Reshaping an antibody interface on a YopX domain protein, step by step

The target is a YopX protein domain-containing protein, and the antibody covers a mixed patch of it. A helical stretch offers greasy and small residues (Phe68, Met76, Pro77, Asn78, Ala79) beside two acids, Asp72 and Asp73. Next to it runs a loop from Asp16 to Lys24, also rich in acids. The binder therefore meets both nonpolar surface and negative charge.

Everything here, structures and outcomes alike, comes from a structure prediction model's view of the interface; no experiment has confirmed any of it. Residues are numbered sequentially along each chain.

Target sequence: MYGWIITRDVLFEKGDHSEAETEKIGTMGGHNTTFSKEEILKGVAFQMYDDDMNLYYEGKIVGDYDGFEPLDDFGMPNAGCTSIWYNGKQL

Starting antibody, heavy and light variable domains: VH: EVQLQQSGAELVKPGASVKLSCTSSGFTSSTGLFQWVKQRPEEGLEWIGRINLLNRNTKYDPKFQGKATITVDTSSNTAYLQLNSLTSEDTALYYCTRMSFRGIKKYYYWGQGTLVTVSA VL: DIQMTQSPASLSASVGETVTITCRASGNIYSGLSWFQQKQGKSPQLLVYSASRLADGVPSRFSGSGSGTQYSLKINSLQPEDFGTYYCQHMYSYPFTFGGGTKLEIK

The two are predicted to dock like this:
Amino acid sequence: MYGWIITRDVLFEKGDHSEAETEKIGTMGGHNTTFSKEEILKGVAFQMYDDDMNLYYEGKIVGDYDGFEPLDDFGMPNAGCTSIWYNGKQL
Amino acid sequence: EVQLQQSGAELVKPGASVKLSCTSSGFTSSTGLFQWVKQRPEEGLEWIGRINLLNRNTKYDPKFQGKATITVDTSSNTAYLQLNSLTSEDTALYYCTRMSFRGIKKYYYWGQGTLVTVSA
Amino acid sequence: DIQMTQSPASLSASVGETVTITCRASGNIYSGLSWFQQKQGKSPQLLVYSASRLADGVPSRFSGSGSGTQYSLKINSLQPEDFGTYYCQHMYSYPFTFGGGTKLEIK
């Protein structure tokens, strides 16, 4: 079981997602209802980037994870992120 | 240009297995998700699952867990869908798909589909 | 798992009319929704992504809208080439389920 949350949407801040699209801050994913929002927010920070090292998202993750889950679940299918970083290091 | 080319139609017997292929070309990124989608005749689209090219991690709709296995050969840019223990419910058109992005612009490519017919 | 309820299942309309197709998600999908068009005998093609962004090459008479659990595809001034089947798909959480489809036919 794992849970992640998006804490920053850089695309939204830059106005790239401005019209009818809602801000994605607070979007949660992972396997279930095991973790509360408050618990996930205390998790390990991650950042997701595209091929040109543009930052798209920041977030937090908890539980039993390999580290690719926010990229696989969200960043890649939603915005085309190609890398995920933890503690300044690309996974 | 970007292309997904799927293997040819299959006529198979109940209880057998089949392995479908999808070869991609023209993509600029070595990362991304290959996905497979089922469409029975006169029915809607069903998402089967995906494989991440970066790490080979898979996810499946629970309805296809045990039925479908998705693999990839990165040296040939080919994704595979294996279907096991075939029944008449597996007779369908099977699509592979892959997304790509140019900045925030999304492109969503579909193969031409592979018809699988399960007949006694 | 998030389920997509698409309505109507079928719709008859004349060239020049405006139609709206809707999808309801069983939970918030945060605008992670795409619309596809499938013409008879062809592969689906992307029309709209992220709820409201038109894919390249899609005419401006198509528009998507919505947030949370409610999403719509609007087609203004229907053209003969617009008849076919339309699907929504959410891209929020696995499985990435499709709506049941809307068959748009000539009246």
């Amino acid at each position: 079981m794992y849970g992640w949350i998006i804490t920053r949407d850089v695309l939204f801040e830059k106005g790239d997602h401005s019209e009818a699209e809602t801000e994605k801050i607070g979007t949660m994913g992972g396997h279930n209802t095991t973790f509360s929002k408050e618990e996930i927010l205390k998790g390990v920070a991650f950042q997701m980037y595209d091929d040109d090292m543009n930052l798209y998202y920041e977030g937090k993750i908890v539980g039993d994870y390999d580290g690719f889950e926010p990229l696989d679940d969200f960043g890649m299918p939603n915005a085309g992120c190609t890398s995920i970083w933890y503690n300044g290091k690309q996974l | 240009e970007v292309q997904l080319q799927q293997s040819g139609a299959e006529l198979v017997k109940p209880g057998a297995s089949v392995k479908l292929s999808c070869t991609s070309s023209g993509f600029t990124s070595s990362t991304g998700l290959f996905q497979w989608v089922k469409q029975r005749p006169e029915e809607g689209l069903e998402w089967i699952g995906r494989i991440n090219l970066l790490n080979r991690n898979t996810k499946y709709d629970p309805k296809f867990q045990g039925k479908a296995t998705i693999t990839v050969d990165t040296s040939s840019n080919t994704a595979y869908l294996q279907l096991n223990s075939l029944t008449s419910e597996d007779t369908a058109l099977y699509y592979c798909t892959r997304m790509s992005f140019r900045g925030i612009k999304k492109y969503y490519y579909w193969g031409q589909g592979t018809l699988v017919t399960v007949s006694a | 798992d998030i389920q997509m309820t698409q309505s109507p299942a079928s719709l008859s309309a004349s060239v020049g009319e405006t139609v709206t197709i809707t999808c309801r998600a069983s939970g918030n999908i945060y605008s992670g929704l795409s619309w596809f068009q499938q013409k008879q005998g062809k592969s689906p093609q992307l029309l709209v992504y992220s709820a409201s962004r038109l894919a390249d090459g899609v005419p401006s008479r198509f528009s998507g809208s919505g947030s949370g659990t409610q999403y719509s595809l609007k087609i203004n001034s229907l053209q003969p080439e617009d008849f076919g089947t339309y699907y929504c798909q959410h891209m929020y959480s696995y499985p990435f389920t499709f709506g049941g489809g809307t068959k748009l036919e000539i009246k």

In the starting model, the heavy chain lies mainly along the helical stretch, with Phe101 against Asn78, Ala79 and Gly80. The light chain reaches the acidic loop through Arg53 and touches Asn78 through Met91. This is the first current lead.

Step 1 changes two heavy-chain residues, N52E/F101S. The pair is predicted to be strongly deleterious, so the lead stays. In the lead, Asn52 in CDR-H2 hydrogen-bonds to the target's Asp72 and touches Met76, while Phe101 in CDR-H3 covers Asn78 to Gly80. The variant has no reliably placed interface, so its new contacts can't be read. One likely problem is that Glu52 would bring negative charge towards Asp72, but the two changes can't be separated.

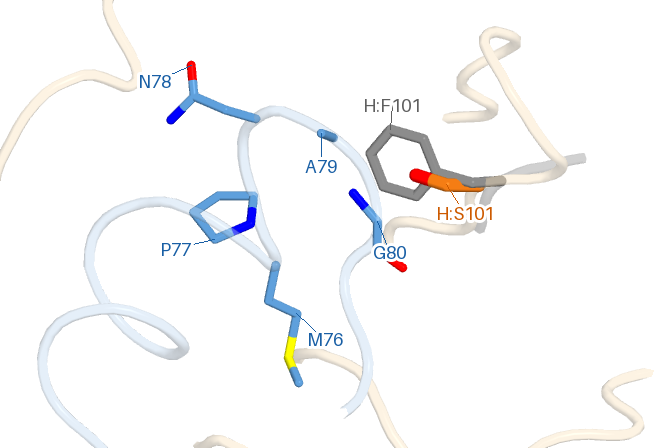
Heavy F101S, with the old side chain in gray, the new one in orange and the target's Met76, Pro77, Asn78, Ala79 and Gly80 in blue, laid onto the earlier design's pose. Only one of the repeated predictions is pictured each time, with dashes for its possible hydrogen bonds; the text counts only contacts that most of the models share.

Step 2 combines heavy I104R with light G32L. The modelled interface improves, and both changes are carried forward. Ile104, in CDR-H3, only packs against the target's Asp16. Arg104 forms a salt bridge with Asp16, touches Leu11 and hydrogen-bonds to the backbone of Ala79. In CDR-L1, Gly32 makes little contact, whereas Leu32 packs on Lys24, Phe74 and Asn78. Opposite charges meeting at Asp16 probably help, though the share owed to each change is unknown.

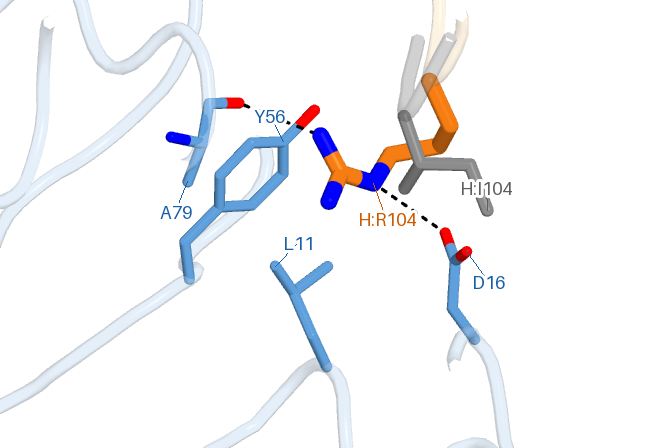
Heavy I104R beside the target's Leu11, Asp16, Tyr56 and Ala79.

Step 3 is a single light-chain change, M91S. It is predicted to be strongly beneficial and becomes the current lead. Residue 91 sits in CDR-L3, facing the target's Asn78. Both residues hydrogen-bond to Asn78 through their own backbone, and Ser91 adds a second bond from its side chain. Met91's long side chain makes no listed contact of its own, so a smaller residue may simply suit this spot better.

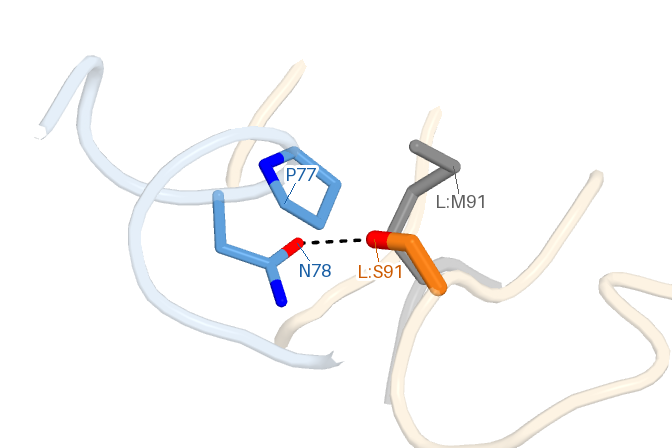
Light M91S beside the target's Pro77 and Asn78.

Step 4 tests heavy R104H alone. The change is predicted to be deleterious, and Arg104 stays. His104 still hydrogen-bonds to the target's Asp16 and packs on Asp16 and Tyr56. It loses the salt bridge, the contact with Leu11 and the hydrogen bond to the backbone of Ala79. Histidine is shorter than arginine and often uncharged, which plausibly makes it a weaker partner for this acid.

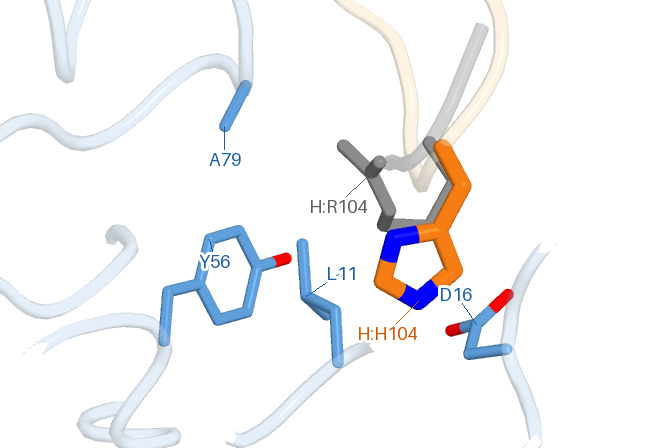
Heavy R104H beside the target's Leu11, Asp16, Tyr56 and Ala79.

Step 5 brings together heavy L33K/F101Y and light S50G. The modelled interface deteriorates badly, and the lead is unchanged. Before the changes, Leu33 in CDR-H1 packs on the target's Met76 and Pro77, Phe101 covers Pro77 to Gly80, and Ser50 in CDR-L2 hydrogen-bonds to Glu21. Afterwards the model offers no trustworthy placement. Lys33 would put a charge against nonpolar Met76 and Pro77, a likely cost, but the effect of Tyr101 can't be judged from this combination.

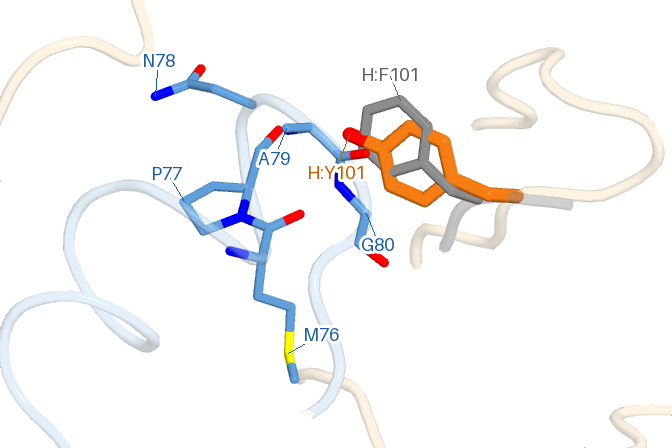
Heavy F101Y beside the target's Met76, Pro77, Asn78, Ala79 and Gly80, laid onto the earlier design's pose.

Step 6 makes four changes: heavy M99F and light S91P/Y92F/F96W. Together they are predicted to be beneficial, and all four join the lead. Phe99 in CDR-H3 touches the target's Met76 as well as Pro77, where Met99 touched only Pro77. In CDR-L3, Pro91 keeps the backbone hydrogen bond to Asn78 but not the side-chain one; Phe92 still packs on Thr27 but no longer bonds to the backbone of Met28; Trp96 stays on Pro77. A flat aromatic ring at position 99 may suit this nonpolar surface, but no single change can take the credit.

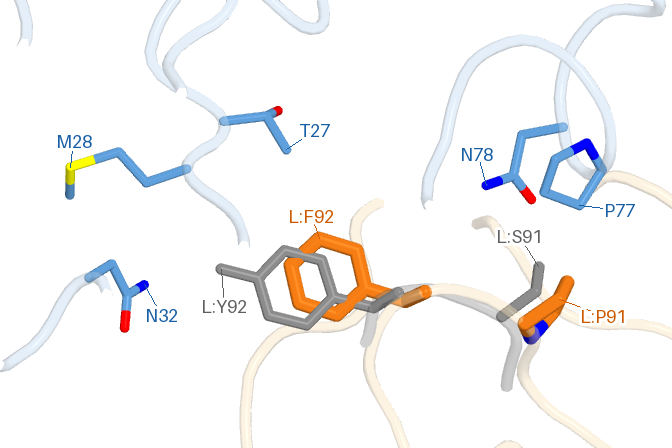
Light S91P and Y92F beside the target's Thr27, Met28, Asn32, Pro77 and Asn78.

Step 7 pairs heavy S30T with light P91S, which puts serine back at position 91. The result is predicted to be neutral, and the lead keeps Ser30 and Pro91. Heavy residue 30, in CDR-H1, has no steady contact with the target either way. Ser91 regains its side-chain hydrogen bond to Asn78, while light Ser31 loses its packing on Glu21. Serine and proline are both small, and both keep the backbone bond to Asn78, which may be why little changes.

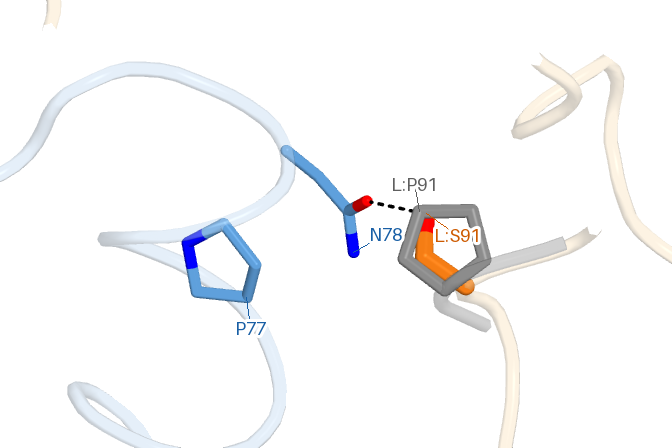
Light P91S beside the target's Pro77 and Asn78.

Step 8 joins heavy F99Y to light S50N/R53H. This set is predicted to be strongly deleterious and is dropped. Tyr99 keeps the packing on the target's Met76 and Pro77. Asn50 gains hydrogen bonds, one from its backbone to Ser18 and one from its side chain to the backbone of Asn78. His53, also in CDR-L2, packs on His17 and Ser18 but loses Arg53's salt bridges with Asp16 and Glu21. Losing that positive charge beside two acids is the likeliest cost.

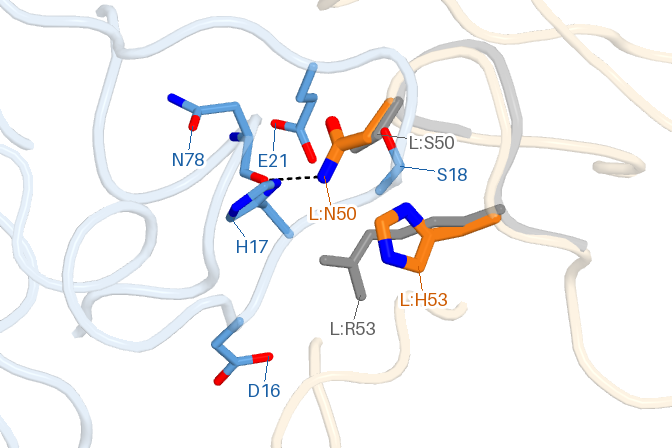
Light S50N and R53H beside the target's Asp16, His17, Ser18, Glu21 and Asn78.

Step 9 changes heavy G32L/N57G/F99I and light S52T. The modelled interface is much worse, so none of the four is kept. Leu32 gains packing on the target's Met76 and Thr82, and Thr52 swaps a hydrogen bond to Ser18 for packing on Ala20. Against that, Gly57 has no side chain to replace Asn57's hydrogen bond to Asp66, and Ile99 makes no steady contact where Phe99 packed on Met76 and Pro77. Those two losses may outweigh the gains, though the changes were never separated.

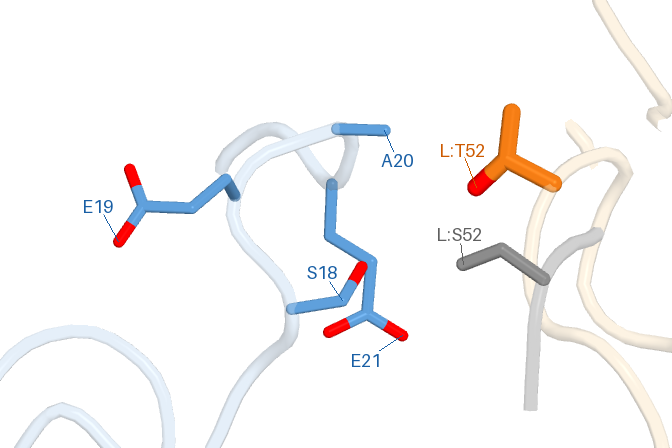
Light S52T beside the target's Ser18, Glu19, Ala20 and Glu21.

Step 10 is heavy N55D by itself. It is predicted to be deleterious, and Asn55 remains. This CDR-H2 residue packs on the target's Phe68 and hydrogen-bonds to Asp72. Asp55 still packs on Phe68, but the hydrogen bond gives way to two negative charges close together. That repulsion is a reasonable explanation, and some new packing by Leu33, Leu54 and Phe101 nearby doesn't make up for it.

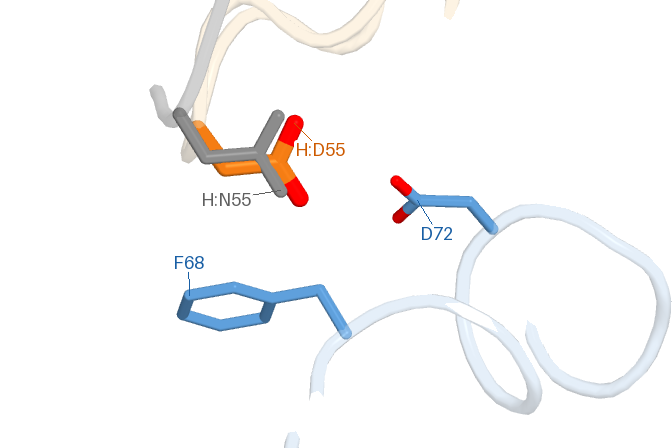
Heavy N55D beside the target's Phe68 and Asp72.

Step 11 combines heavy N57S/F101I with light Y94D. A large loss is predicted, and the lead stands. In that lead, Asn57 hydrogen-bonds to the target's Asp66, Phe101 packs on Pro77, Ala79 and Gly80, and Tyr94 in CDR-L3 bonds to Asp73 and to the backbone of Asp72. The variant's contacts are too uncertain to read. Asp94 would add a negative charge near two acids, a likely fault, but the cost of Ile101 alone remains unknown.

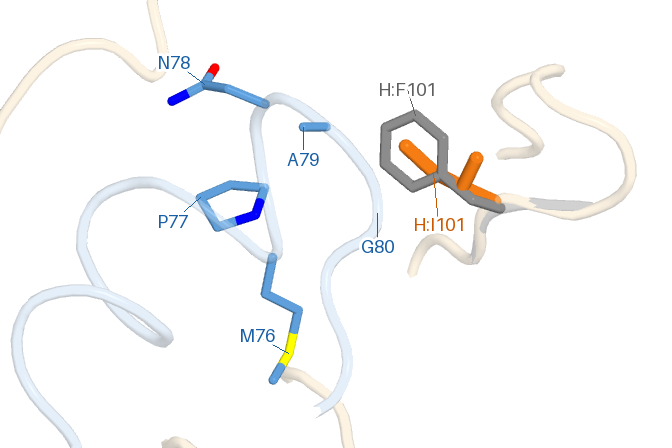
Heavy F101I beside the target's Met76, Pro77, Asn78, Ala79 and Gly80, laid onto the earlier design's pose.

Step 12 returns to heavy N55D and adds light L32I/F92H. The combination is predicted to be strongly deleterious, and the lead doesn't move. Asp55 again sits near the target's Asp72. Ile32 keeps Phe74 but loses Lys24 and Asn78, and His92 gives up the packing on Thr27. The whole pose shifts, taking with it Arg50's salt bridge to Asp73 and Asn57's bond to Asp66. With nonpolar contact and charge pairing both reduced, the damage can't be pinned on one change.

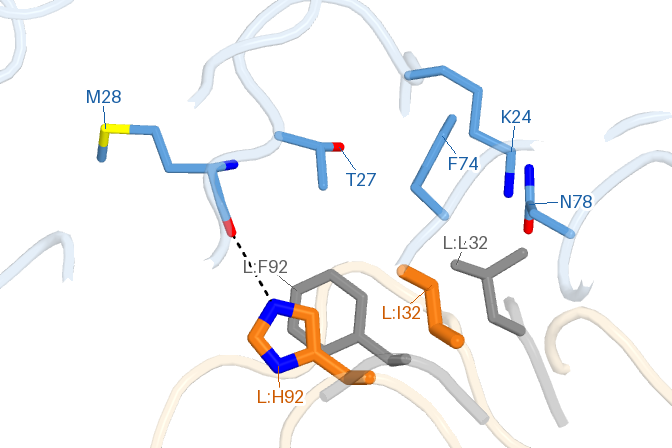
Light L32I and F92H beside the target's Lys24, Thr27, Met28, Phe74 and Asn78.

Step 13 makes three changes: heavy L53F and light S31G/A55K. The modelled interface improves, and the trio enters the lead. Phe53 and Lys55 have no steady contact with the target, and Gly31 makes less contact than Ser31, which bonded to the backbone of Ala20 and packed on Glu21. Elsewhere, Arg104 gains a hydrogen bond to the backbone of Asp16 and Leu32 packs on Glu21, while Arg53 loses its salt bridge with Glu21 but keeps the one with Asp16. These mixed contacts don't clearly explain the gain.

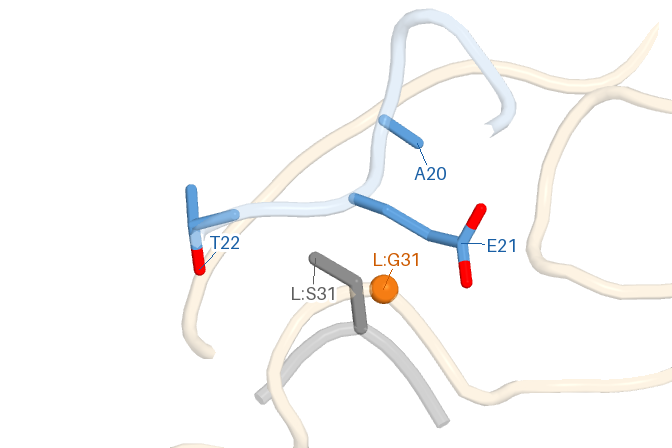
Light S31G beside the target's Ala20, Glu21 and Thr22.

Step 14 is heavy F101Q alone. It is predicted to be strongly deleterious, and Phe101 stays. Gln101 touches only the target's Gly80, losing Pro77 and Ala79. Asn55's bond to Asp72 and Arg104's bond to the backbone of Ala79 also disappear. A polar side chain is probably a poor substitute for a nonpolar ring here.

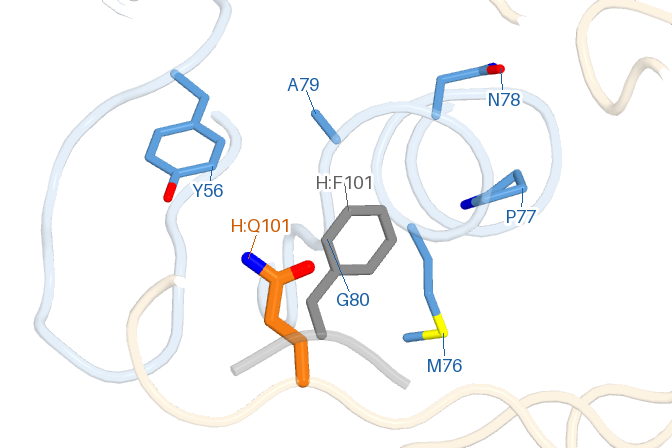
Heavy F101Q beside the target's Tyr56, Met76, Pro77, Asn78, Ala79 and Gly80.

Step 15 combines heavy F101M/R104H with light Y30F/L32T. The prediction is again strongly deleterious, and the lead is retained. Met101 keeps the target's Ala79 and Gly80 but loses Pro77. His104 loses the salt bridge with Asp16, as it did before. Phe30 still packs on Lys24, while Thr32 trades broad packing for a hydrogen bond to Asn78. A new salt bridge from heavy Arg102 to Asp52 doesn't rescue the set. Less nonpolar cover and less charge pairing probably both matter.

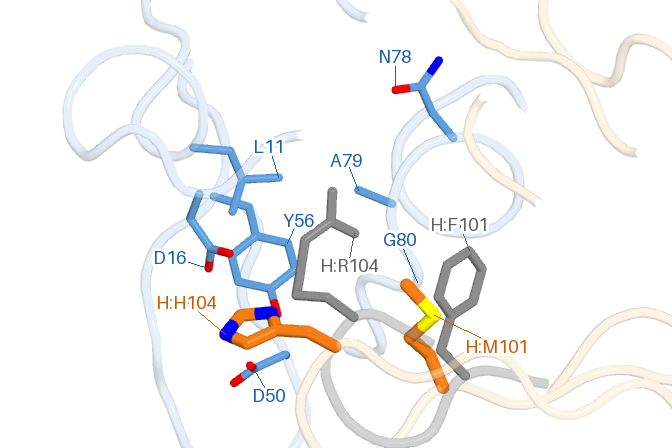
Heavy F101M and R104H beside the target's Leu11, Asp16, Asp50, Tyr56, Asn78, Ala79 and Gly80.

Step 16 changes heavy R104M/K106W. This pair is predicted to be strongly deleterious, and both original residues stay. Met104 makes only slight contact with the target's Asp16 and Tyr56, without the salt bridge or hydrogen bonds. Trp106 packs on Pro77 and Gly80 but loses Lys106's hydrogen bond to the backbone of Pro77, and Phe101 loses Pro77 too. An uncharged side chain facing Asp16 is a likely weakness, though Trp106 may share the blame.

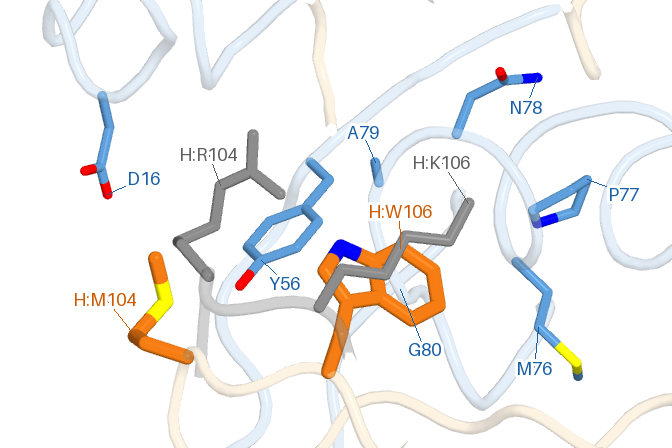
Heavy R104M and K106W beside the target's Asp16, Tyr56, Met76, Pro77, Asn78, Ala79 and Gly80.

Step 17 pairs heavy R104K with light G31S. The outcome is predicted to be deleterious, and the lead holds. Lys104 keeps the salt bridge with the target's Asp16 and the packing on Leu11 and Tyr56, but loses the hydrogen bonds to the backbones of Asp16 and Ala79. Ser31 regains its bond to the backbone of Ala20. Charge alone seems not to replace all that arginine does, although Ser31 may contribute to the loss.

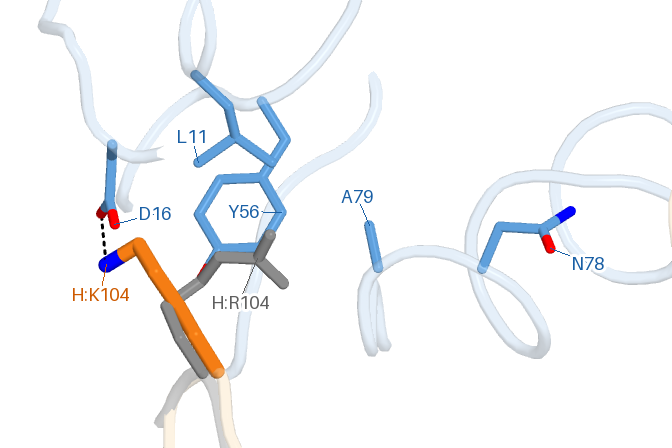
Heavy R104K beside the target's Leu11, Asp16, Tyr56, Asn78 and Ala79.

The best design overall is therefore the lead set at step 13, predicted to be far better than the starting antibody.

Final antibody, heavy and light variable domains: VH: EVQLQQSGAELVKPGASVKLSCTSSGFTSSTGLFQWVKQRPEEGLEWIGRINFLNRNTKYDPKFQGKATITVDTSSNTAYLQLNSLTSEDTALYYCTRFSFRGRKKYYYWGQGTLVTVSA VL: DIQMTQSPASLSASVGETVTITCRASGNIYGLLSWFQQKQGKSPQLLVYSASRLKDGVPSRFSGSGSGTQYSLKINSLQPEDFGTYYCQHPFSYPWTFGGGTKLEIK

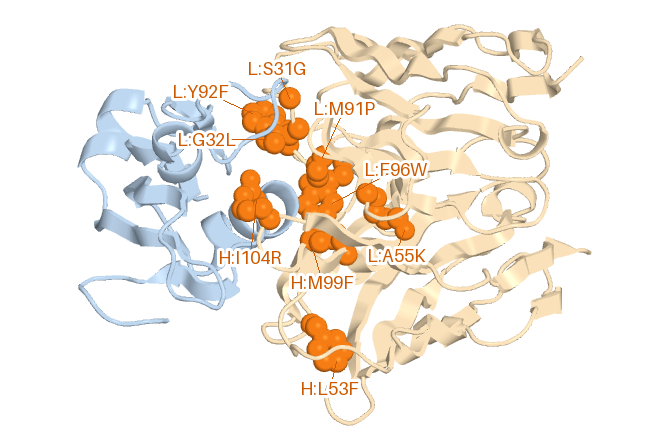
The whole final complex, with the target in pale blue, the binder in pale orange and the side chains that differ from the start as orange spheres.

What does this target want from a binder? The predictions favor a positive charge facing Asp16, and arginine at heavy 104 is the best residue tried there: histidine alone is worse, and lysine and methionine fare worse in combinations. Light Arg53 seems to play a similar part, though its replacement was tested only alongside other changes.

Around Met76 to Gly80, the predictions favor nonpolar, preferably aromatic side chains. Heavy Phe101 is the firmest case, since glutamine alone is strongly deleterious; serine, tyrosine, isoleucine and methionine also fail, but always in company. Phenylalanine at heavy 99 and leucine at light 32 look favorable, with the same caution. Light 91 suits a small residue that keeps its backbone bond to Asn78, and serine and proline appear about equal.

Near Asp66, Asp72 and Asp73, neutral polar or positively charged side chains fit best: Asn52, Asn55, Asn57 and Arg50 on the heavy chain, and Tyr94 on the light. The main thing to avoid is added negative charge here. Heavy N55D is deleterious even alone, and the sets containing N52E or Y94D do badly too. Polar replacements in the nonpolar patch, and uncharged ones opposite Asp16, are the other changes the predictions advise against.